The target is a CYTH domain-containing protein from the Terrabacteria group.

Target sequence: MHHRPRDRSVECELKFRVAGPRDHARLRALLRKRGAKLEGKYDEENYRFDGPGKSTRHTTLRLRVLDGGPRGVLTAKGPAKFVGGVKVREETEVEVKDAHATLDLLAELGFRVEFTYNKHRAAWILDGVVTVTLDTLAFGSFVELEGPLEVLPEKARSLDFDPKNALKDSYSVLARKHLQTAKRPPAKSA

Starting antibody Fv, numbered sequentially along each chain: VH: QVQLVESGGGVVRPGRSLRLSCAASGFTLRSYGMNWVRQAPGKGLEWVAYIFINGSQKYYRDSVKGRFTISRDDSKNTLYLQMNSLRTEDTAVYYCARPKSNSLPDPDDEDDKDVWGLGTTVTVSS VL: DIVMTQSPLSLSVTPGEPASISCRSSQSEYETPEFPSADWYLQKPGHSPQLLIYLDSNRASGVPDRFSGSGSGTEYTLKISRVEAEDVGVYYCMQKLFNRLTFGQGTKLEIK

Structure prediction before any mutation:
Amino acid sequence: MHHRPRDRSVECELKFRVAGPRDHARLRALLRKRGAKLEGKYDEENYRFDGPGKSTRHTTLRLRVLDGGPRGVLTAKGPAKFVGGVKVREETEVEVKDAHATLDLLAELGFRVEFTYNKHRAAWILDGVVTVTLDTLAFGSFVELEGPLEVLPEKARSLDFDPKNALKDSYSVLARKHLQTAKRPPAKSA
Amino acid sequence: QVQLVESGGGVVRPGRSLRLSCAASGFTLRSYGMNWVRQAPGKGLEWVAYIFINGSQKYYRDSVKGRFTISRDDSKNTLYLQMNSLRTEDTAVYYCARPKSNSLPDPDDEDDKDVWGLGTTVTVSS
Amino acid sequence: DIVMTQSPLSLSVTPGEPASISCRSSQSEYETPEFPSADWYLQKPGHSPQLLIYLDSNRASGVPDRFSGSGSGTEYTLKISRVEAEDVGVYYCMQKLFNRLTFGQGTKLEIK
Repeated sequence: MHHRPRDRSVECELKFRVAGPRDHARLRALLRKRGAKLEGKYDEENYRFDGPGKSTRHTTLRLRVLDGGPRGVLTAKGPAKFVGGVKVREETEVEVKDAHATLDLLAELGFRVEFTYNKHRAAWILDGVVTVTLDTLAFGSFVELEGPLEVLPEKARSLDFDPKNALKDSYSVLARKHLQTAKRPPAKSA
Repeated sequence: QVQLVESGGGVVRPGRSLRLSCAASGFTLRSYGMNWVRQAPGKGLEWVAYIFINGSQKYYRDSVKGRFTISRDDSKNTLYLQMNSLRTEDTAVYYCARPKSNSLPDPDDEDDKDVWGLGTTVTVSS
Repeated sequence: DIVMTQSPLSLSVTPGEPASISCRSSQSEYETPEFPSADWYLQKPGHSPQLLIYLDSNRASGVPDRFSGSGSGTEYTLKISRVEAEDVGVYYCMQKLFNRLTFGQGTKLEIK
């Protein structure tokens, strides 16, 4: 996982859906050939919150529990805008030593857990400047690039991703859609 | 001292039920996702189940789905495994486990260390 | 579903000599996400498992530096540079996916 230990910053990212694990394997081989460094691997339990009032309406709040706890990463993201296909958001991120205590604290402040989802992530650093993550969720396989706005489109193309095809939806949005579909009674099979 | 102690094992006939307990001491169970792992006599380790820190999600190996239920009572600092419709192939020593975190900058922190119980024995025989 | 296959399943080693254990992760295009890392555990006779190596090559706290690990693709290796009597037991590789653990069959290490 790529952690920014503190400070409000601007996140710039591109997200792509891939067909499956074979596409991840091809990308890992390419990243190794390019001298990219594997930074880390994570099993994430993700918690998405509803805020207590109007002032939090445009902020996405998420807690990620890393590798079964106790540690986590608390992230608040502002509204997204898109520049040349690149998703741009302000974010504030902090590591927490006790994710469960953080859940309790947020509940006392009026936040509620809206839903949860799991993600497996491998994070690579390409050219010392762009983070490439290979993500697996219950509803698919994905690749994200995060880094400076001015280099992301070219780095994506160099890995055979067209920035015009980047997804606009966050994992939280995709996970919510998946959970809603999974809770419906199964359609009758023919 | 950080410790996990399992109990509730015994000898039962096929088709019966058992409930295993795992008492945690020296740390707060509610902060951790937890596992059950078993080991049949003379065999290797086999993962059984996992439960999230809030208890909202649970995962099972396929051979125990629908028969076993992992649960937690964080007020008692205790993890449970309810085992229904037991089969002879469920005979094993059962461990509860808090796995080490692999992804944080300080994996040597006492809060991130790998912790296993001593195990409790379940024997399912006619 | 990931299958972890260990080789050899048993070793008999003269004290002071090296030992090497390999582990291969299975791959499935659609059912088993690929994780190119492994952890290693030692279960000494009569004891619970203890973690030795995590994320291919990182030694857990208190593990002697004669233990080392490596991984490439789906192949993972545990090496002991000089086997000691206290190293007797069963060694397991393990891969974690979606908070599920998959263990290899185990490799029993004995002293000649």

All structures and binding outcomes here come from computation, not from experiment.

In round 1, VH D106→Y ranks far higher than the start and becomes the current lead. The aspartate, in CDR-H3, has no stable partner, whereas the tyrosine rests against target R71, which loses its contacts with VH L104 and D109. An aromatic ring offers a broad face to arginine's flat charged group, which plausibly outweighs those losses.

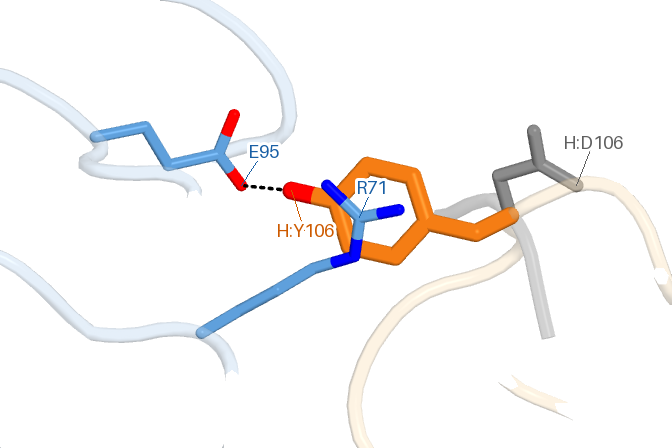
VH D106→Y near target R71 and E95, with the old side chain gray, the new one orange and target residues blue. Only one of the repeated predictions is pictured each time, with dashes for its possible hydrogen bonds; a bond that most other predictions lack is treated as absent in the text.

Round 2 tries VL F98→E, and predicted affinity falls sharply. The CDR-L3 phenylalanine lies against target K119, H120 and T136, and its backbone hydrogen-bonds to target D43. The variant yields no reliable model of the complex, so we can only infer that a charged carboxylate is a poor replacement for the ring.

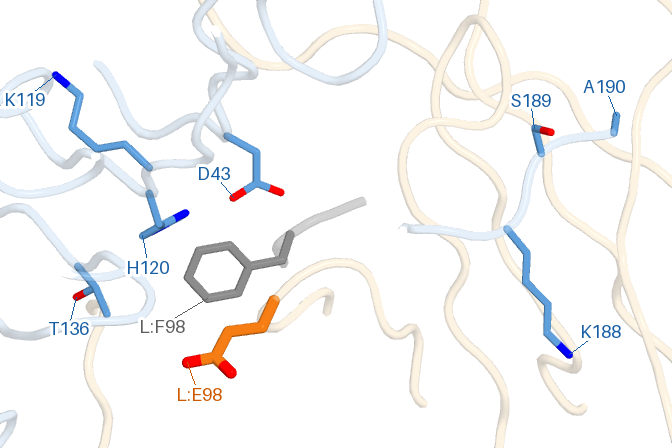
VL F98→E with target D43, K119, H120 and T136.

VH L104→V, in round 3, ranks lower. The CDR-H3 leucine reaches H3, a histidine near the target's N terminus, while valine makes no lasting contact. Both are hydrophobic, so valine's shorter reach or branching near the backbone may be responsible.

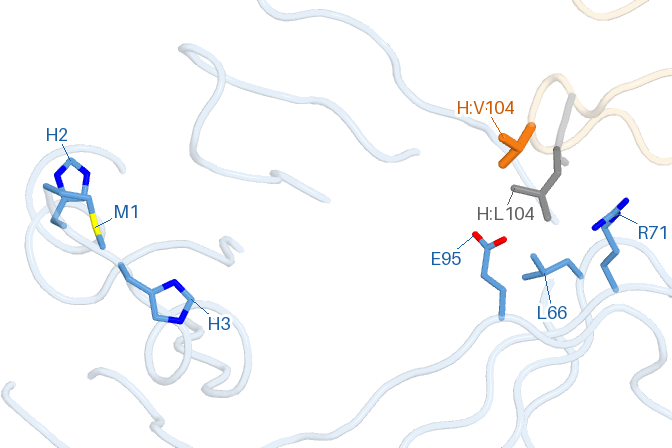
VH L104→V with target H3, L66, R71 and E95.

With VH Y59→L in round 4, the ranking is about the same and the current lead stays. Leucine cannot make this CDR-H2 tyrosine's hydrogen bond to target N118, suggesting that the bond contributes little.

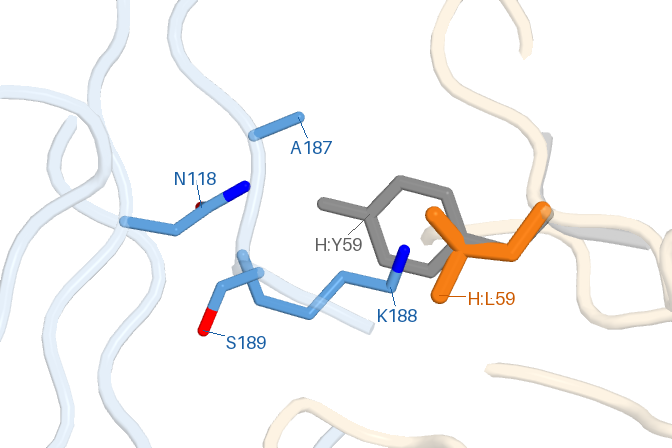
VH Y59→L with target N118, A187, K188 and S189.

Round 5, VL P33→N, is expected to hurt badly. In CDR-L1, proline touches target T136 and has a backbone hydrogen bond to target R28; asparagine bonds to target H120 instead. VH I53, Q57 and S103 also lose hydrogen bonds, so proline's rigidity may help seat the whole antibody.

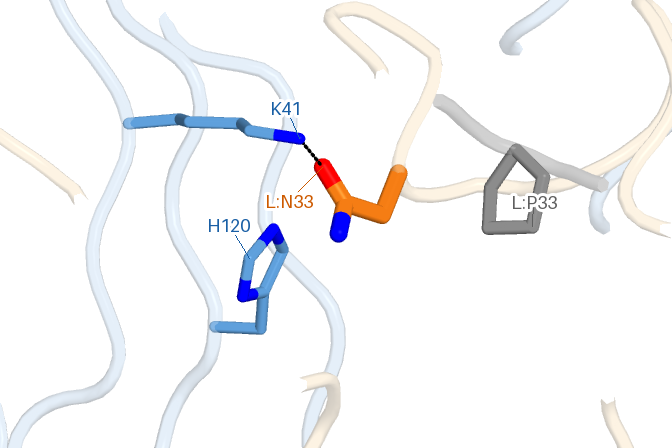
VL P33→N near target K41 and H120, with the old binder superimposed on the new pose.

In round 6, VL F35→Y + VL F98→H ranks far lower. The CDR-L1 tyrosine retains a backbone bond to target K41 and adds contacts with target R28 and R32. The histidine still meets target D43 and H120 but gives up K119 and T136. Round 2 casts suspicion on losing VL F98, although the pair does not separate the two effects.

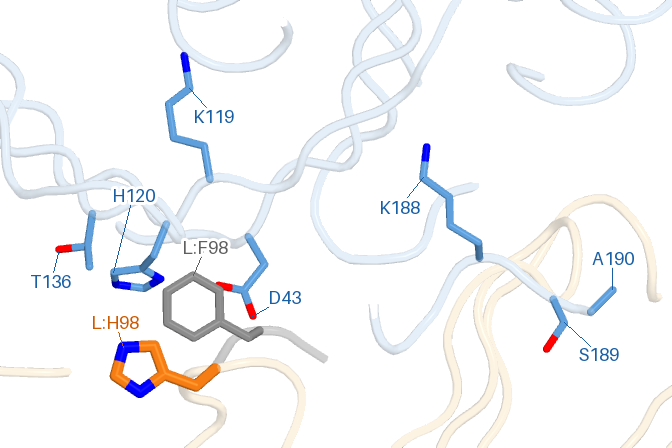
VL F98→H with target D43, K119, H120 and T136.

VL L97→V follows in round 7, and predicted affinity falls steeply. The CDR-L3 leucine leans on target H120, which valine no longer holds. Contacts shift on both chains, including VH S103 leaving target Y42, so the cost may reflect a wider change in fit.

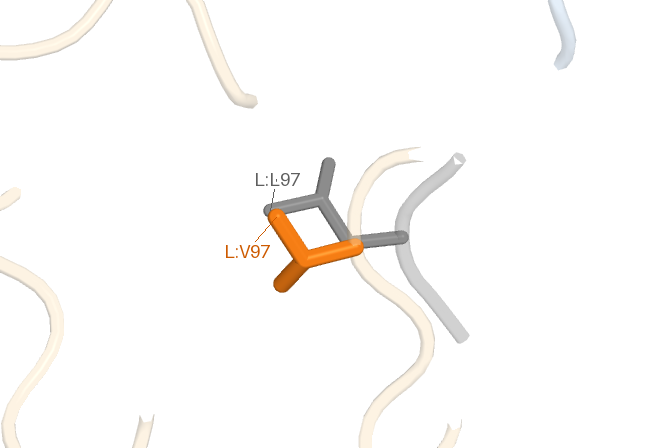
VL L97→V, with the old binder overlaid on the new pose and no target residue near enough to show.

Round 8 combines VH Y106→D + VL E34→D and ranks lower. The VH substitution undoes round 1, taking the ring off target R71. In CDR-L1, the shorter aspartate keeps target H120 but loses glutamate's contacts with target K41 and A122 and its salt bridge to R28. The reversion alone could account for the decline.

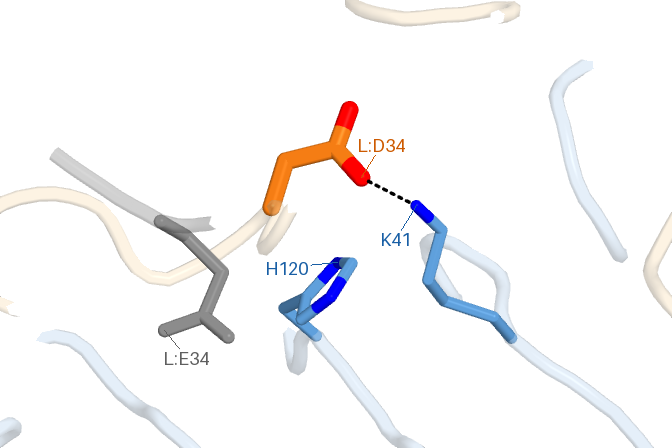
VL E34→D near target K41 and H120, with the old binder aligned to the new pose.

For VH S103→Y + VL N99→Y, in round 9, predicted affinity rises, and both substitutions enter the current lead. In CDR-H3, tyrosine keeps serine's packing against target Y42 and L66 while giving up its hydrogen bonds to target D67. In CDR-L3, packing against target D43 replaces a backbone bond to it. Larger rings may cover these surfaces better, but neither substitution can take sole credit.

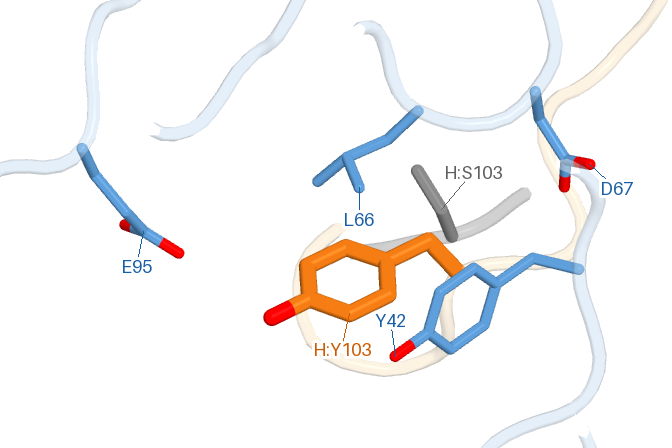
VH S103→Y with target Y42, L66, D67 and E95.

VH Y103→P is expected to hurt in round 10. Proline touches the same target residues, Y42 and L66, so the local partners do not explain the result. Its constrained backbone may bend CDR-H3: VH N102 loses its backbone bond to target D67, and VH Y106 stops packing against target R71.

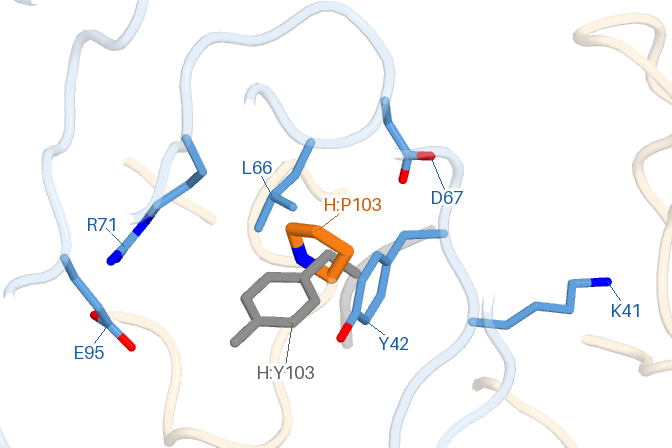
VH Y103→P with target Y42, L66, D67 and R71.

Round 11 brings VL E29→L + VL S37→D, both in CDR-L1, and the design ranks lower. Glutamate touches target A25 and holds target R28 by a salt bridge and a backbone bond, whereas leucine only grazes target P21 and R22. The aspartate sits against target K41 without serine's hydrogen bond. Lost polar interactions at either position could be the cause.

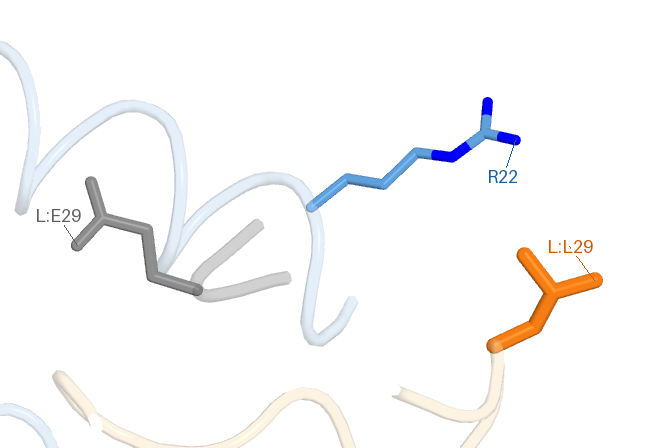
VL E29→L near target R22, with the old binder superimposed on the new pose.

In round 12, VH Y106→W ranks higher and is carried into the current lead. Tryptophan preserves the packing against target R71 and the hydrogen bond to target E95 that tyrosine has by this stage, and extends to target L66 and G72. Nearby, VH N102 and L104 gain backbone-to-backbone bonds with target K41 and E39, respectively. The order of aspartate, tyrosine and tryptophan suggests that this site rewards aromatic surface.

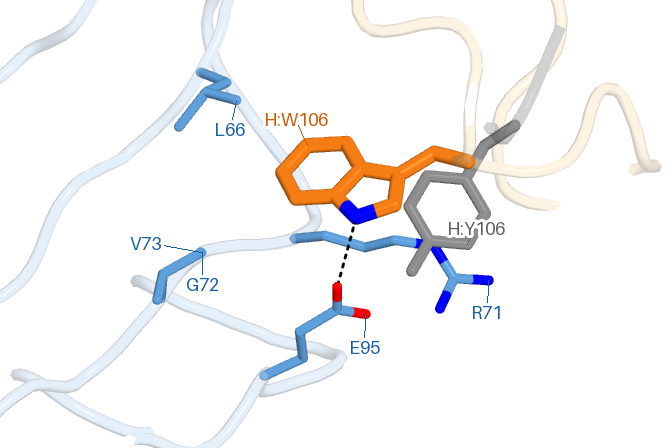
VH Y106→W with target L66, R71, G72, V73 and E95.

VH R30→Y, in round 13, leaves predicted affinity essentially unchanged and is not kept. Both residues at this CDR-H1 position touch and hydrogen-bond to target H100. Tyrosine exchanges the salt bridge with target D104 for a hydrogen bond and adds packing against target A101 and D104, apparently an even trade.

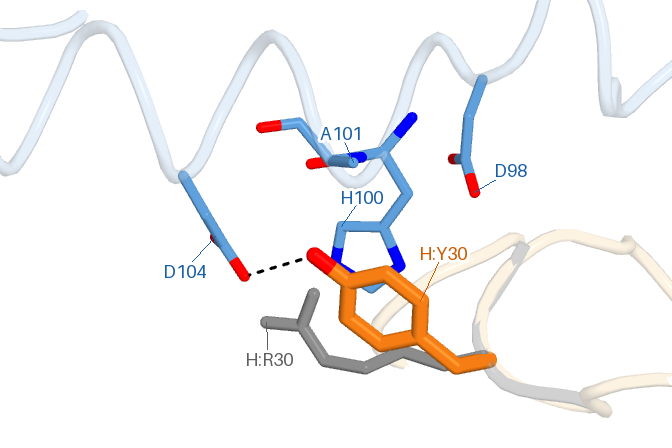
VH R30→Y with target D98, H100, A101 and D104.

Round 14 tests VL E34→Y, which ranks about level with the current lead and is set aside. The glutamate lost its salt bridge to target R28 in round 9 and now simply rests on target H120, as tyrosine does. VL L97 loses its own contact with that histidine at no evident cost, a reason not to blame round 7 on that contact alone.

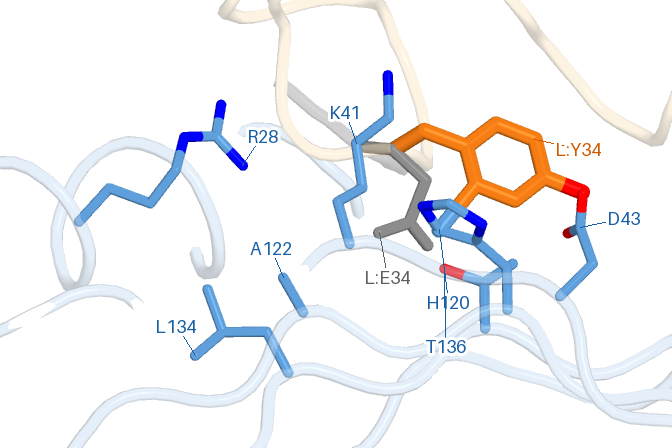
VL E34→Y with target R28, K41, D43 and H120.

With VH R30→N in round 15, the ranking hardly moves and the current lead stands. Asparagine still touches target H100 but lacks arginine's hydrogen bonds to it and the salt bridge to target D104. Such bonds can be worth little when water competes for the same groups, which may explain this position's tolerance.

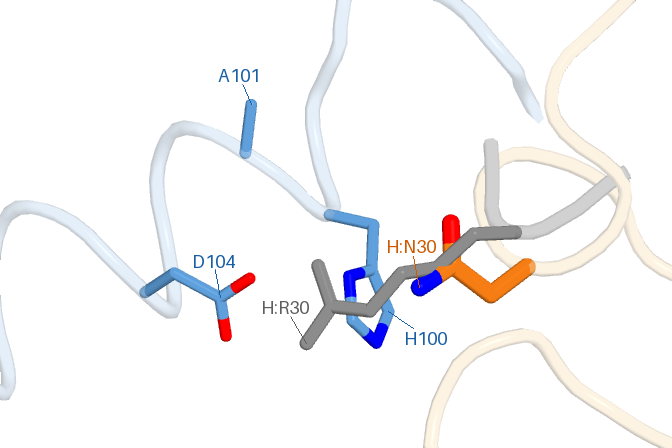
VH R30→N with target H100, A101 and D104.

Round 16 pairs VH N54→Y + VH S101→F, and predicted affinity falls a long way. In CDR-H2, asparagine only brushes target Y47 and H100, while tyrosine settles against target L103. In CDR-H3, serine hydrogen-bonds to target D67, whereas phenylalanine lies against target L66, P70 and R71. Neighbouring VH N102 loses its backbone bonds to target K41 and D67. Bulk at VH 101 may displace the loop, though the VH 54 substitution could also contribute.

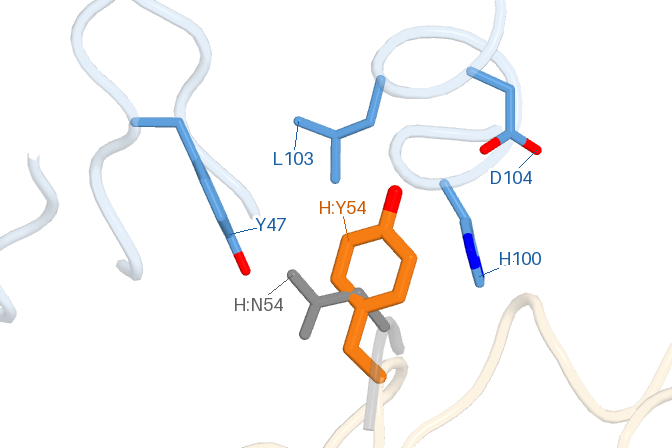
VH N54→Y with target Y47, H100, L103 and D104.

In round 17, VH Y103→R ranks far lower. Tyrosine fits against target E39, Y42 and L66, but arginine ends up beside target R71, bringing positive charges together. VH S101, N102 and L104 lose hydrogen bonds too. Repulsion probably unsettles the loop, as proline may have done through its shape.

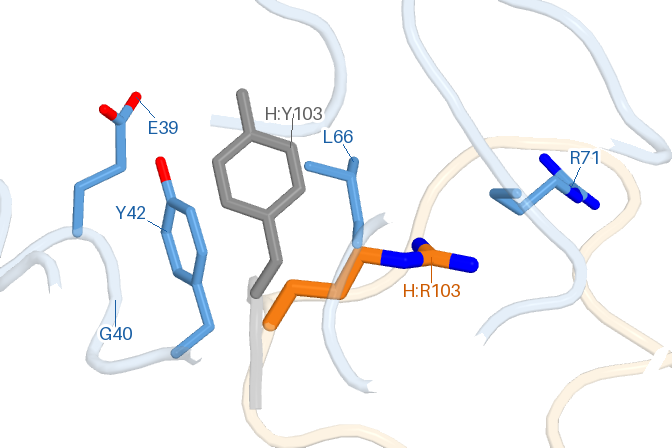
VH Y103→R with target E39, G40, Y42, L66 and R71.

The best design overall is the one from round 12. It carries VH S103→Y + VH D106→W + VL N99→Y and ranks far higher than the start.

Final sequence: VH: QVQLVESGGGVVRPGRSLRLSCAASGFTLRSYGMNWVRQAPGKGLEWVAYIFINGSQKYYRDSVKGRFTISRDDSKNTLYLQMNSLRTEDTAVYYCARPKSNYLPWPDDEDDKDVWGLGTTVTVSS VL: DIVMTQSPLSLSVTPGEPASISCRSSQSEYETPEFPSADWYLQKPGHSPQLLIYLDSNRASGVPDRFSGSGSGTEYTLKISRVEAEDVGVYYCMQKLFYRLTFGQGTKLEIK

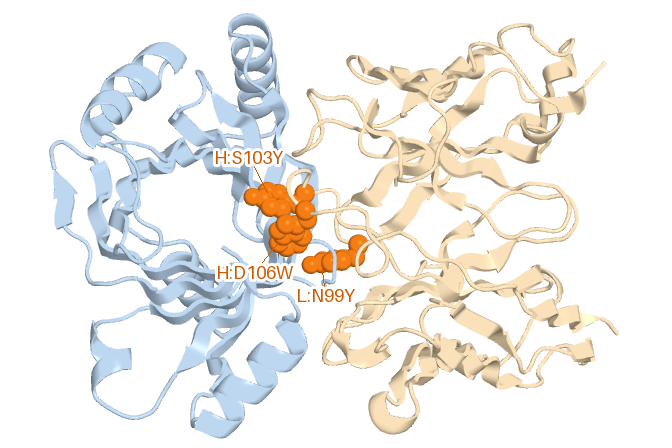
The whole final complex, with the target pale blue, the binder pale orange and side chains that differ from the start as orange spheres.

Against this target, the predictions favor a CDR-H3 that presents aromatic side chains while keeping its backbone hydrogen bonds to target E39, K41 and D67. The clearest preference is for a large ring at VH 106, where tryptophan, against target L66, R71 and G72, is the best residue tried. Tyrosine suits VH 103, beside target Y42 and L66, although its gain over serine is seen only together with VL Y99. Leucine is preferred to valine at VH 104, and a small hydrogen-bonding serine is the safer choice at VH 101.

On VL, the predictions favor rigid P33, hydrophobic L97 and aromatic F98 around target H120 and T136. Paired substitutions give weaker support for keeping VL E29 and S37. VH 30, VH 59 and VL 34 tolerate the single substitutions tried, despite touching the target. Choices expected to hurt include acidic residues at VH 106 or VL 98, arginine or proline at VH 103, asparagine at VL 33, and shortening VH L104 or VL L97 to valine.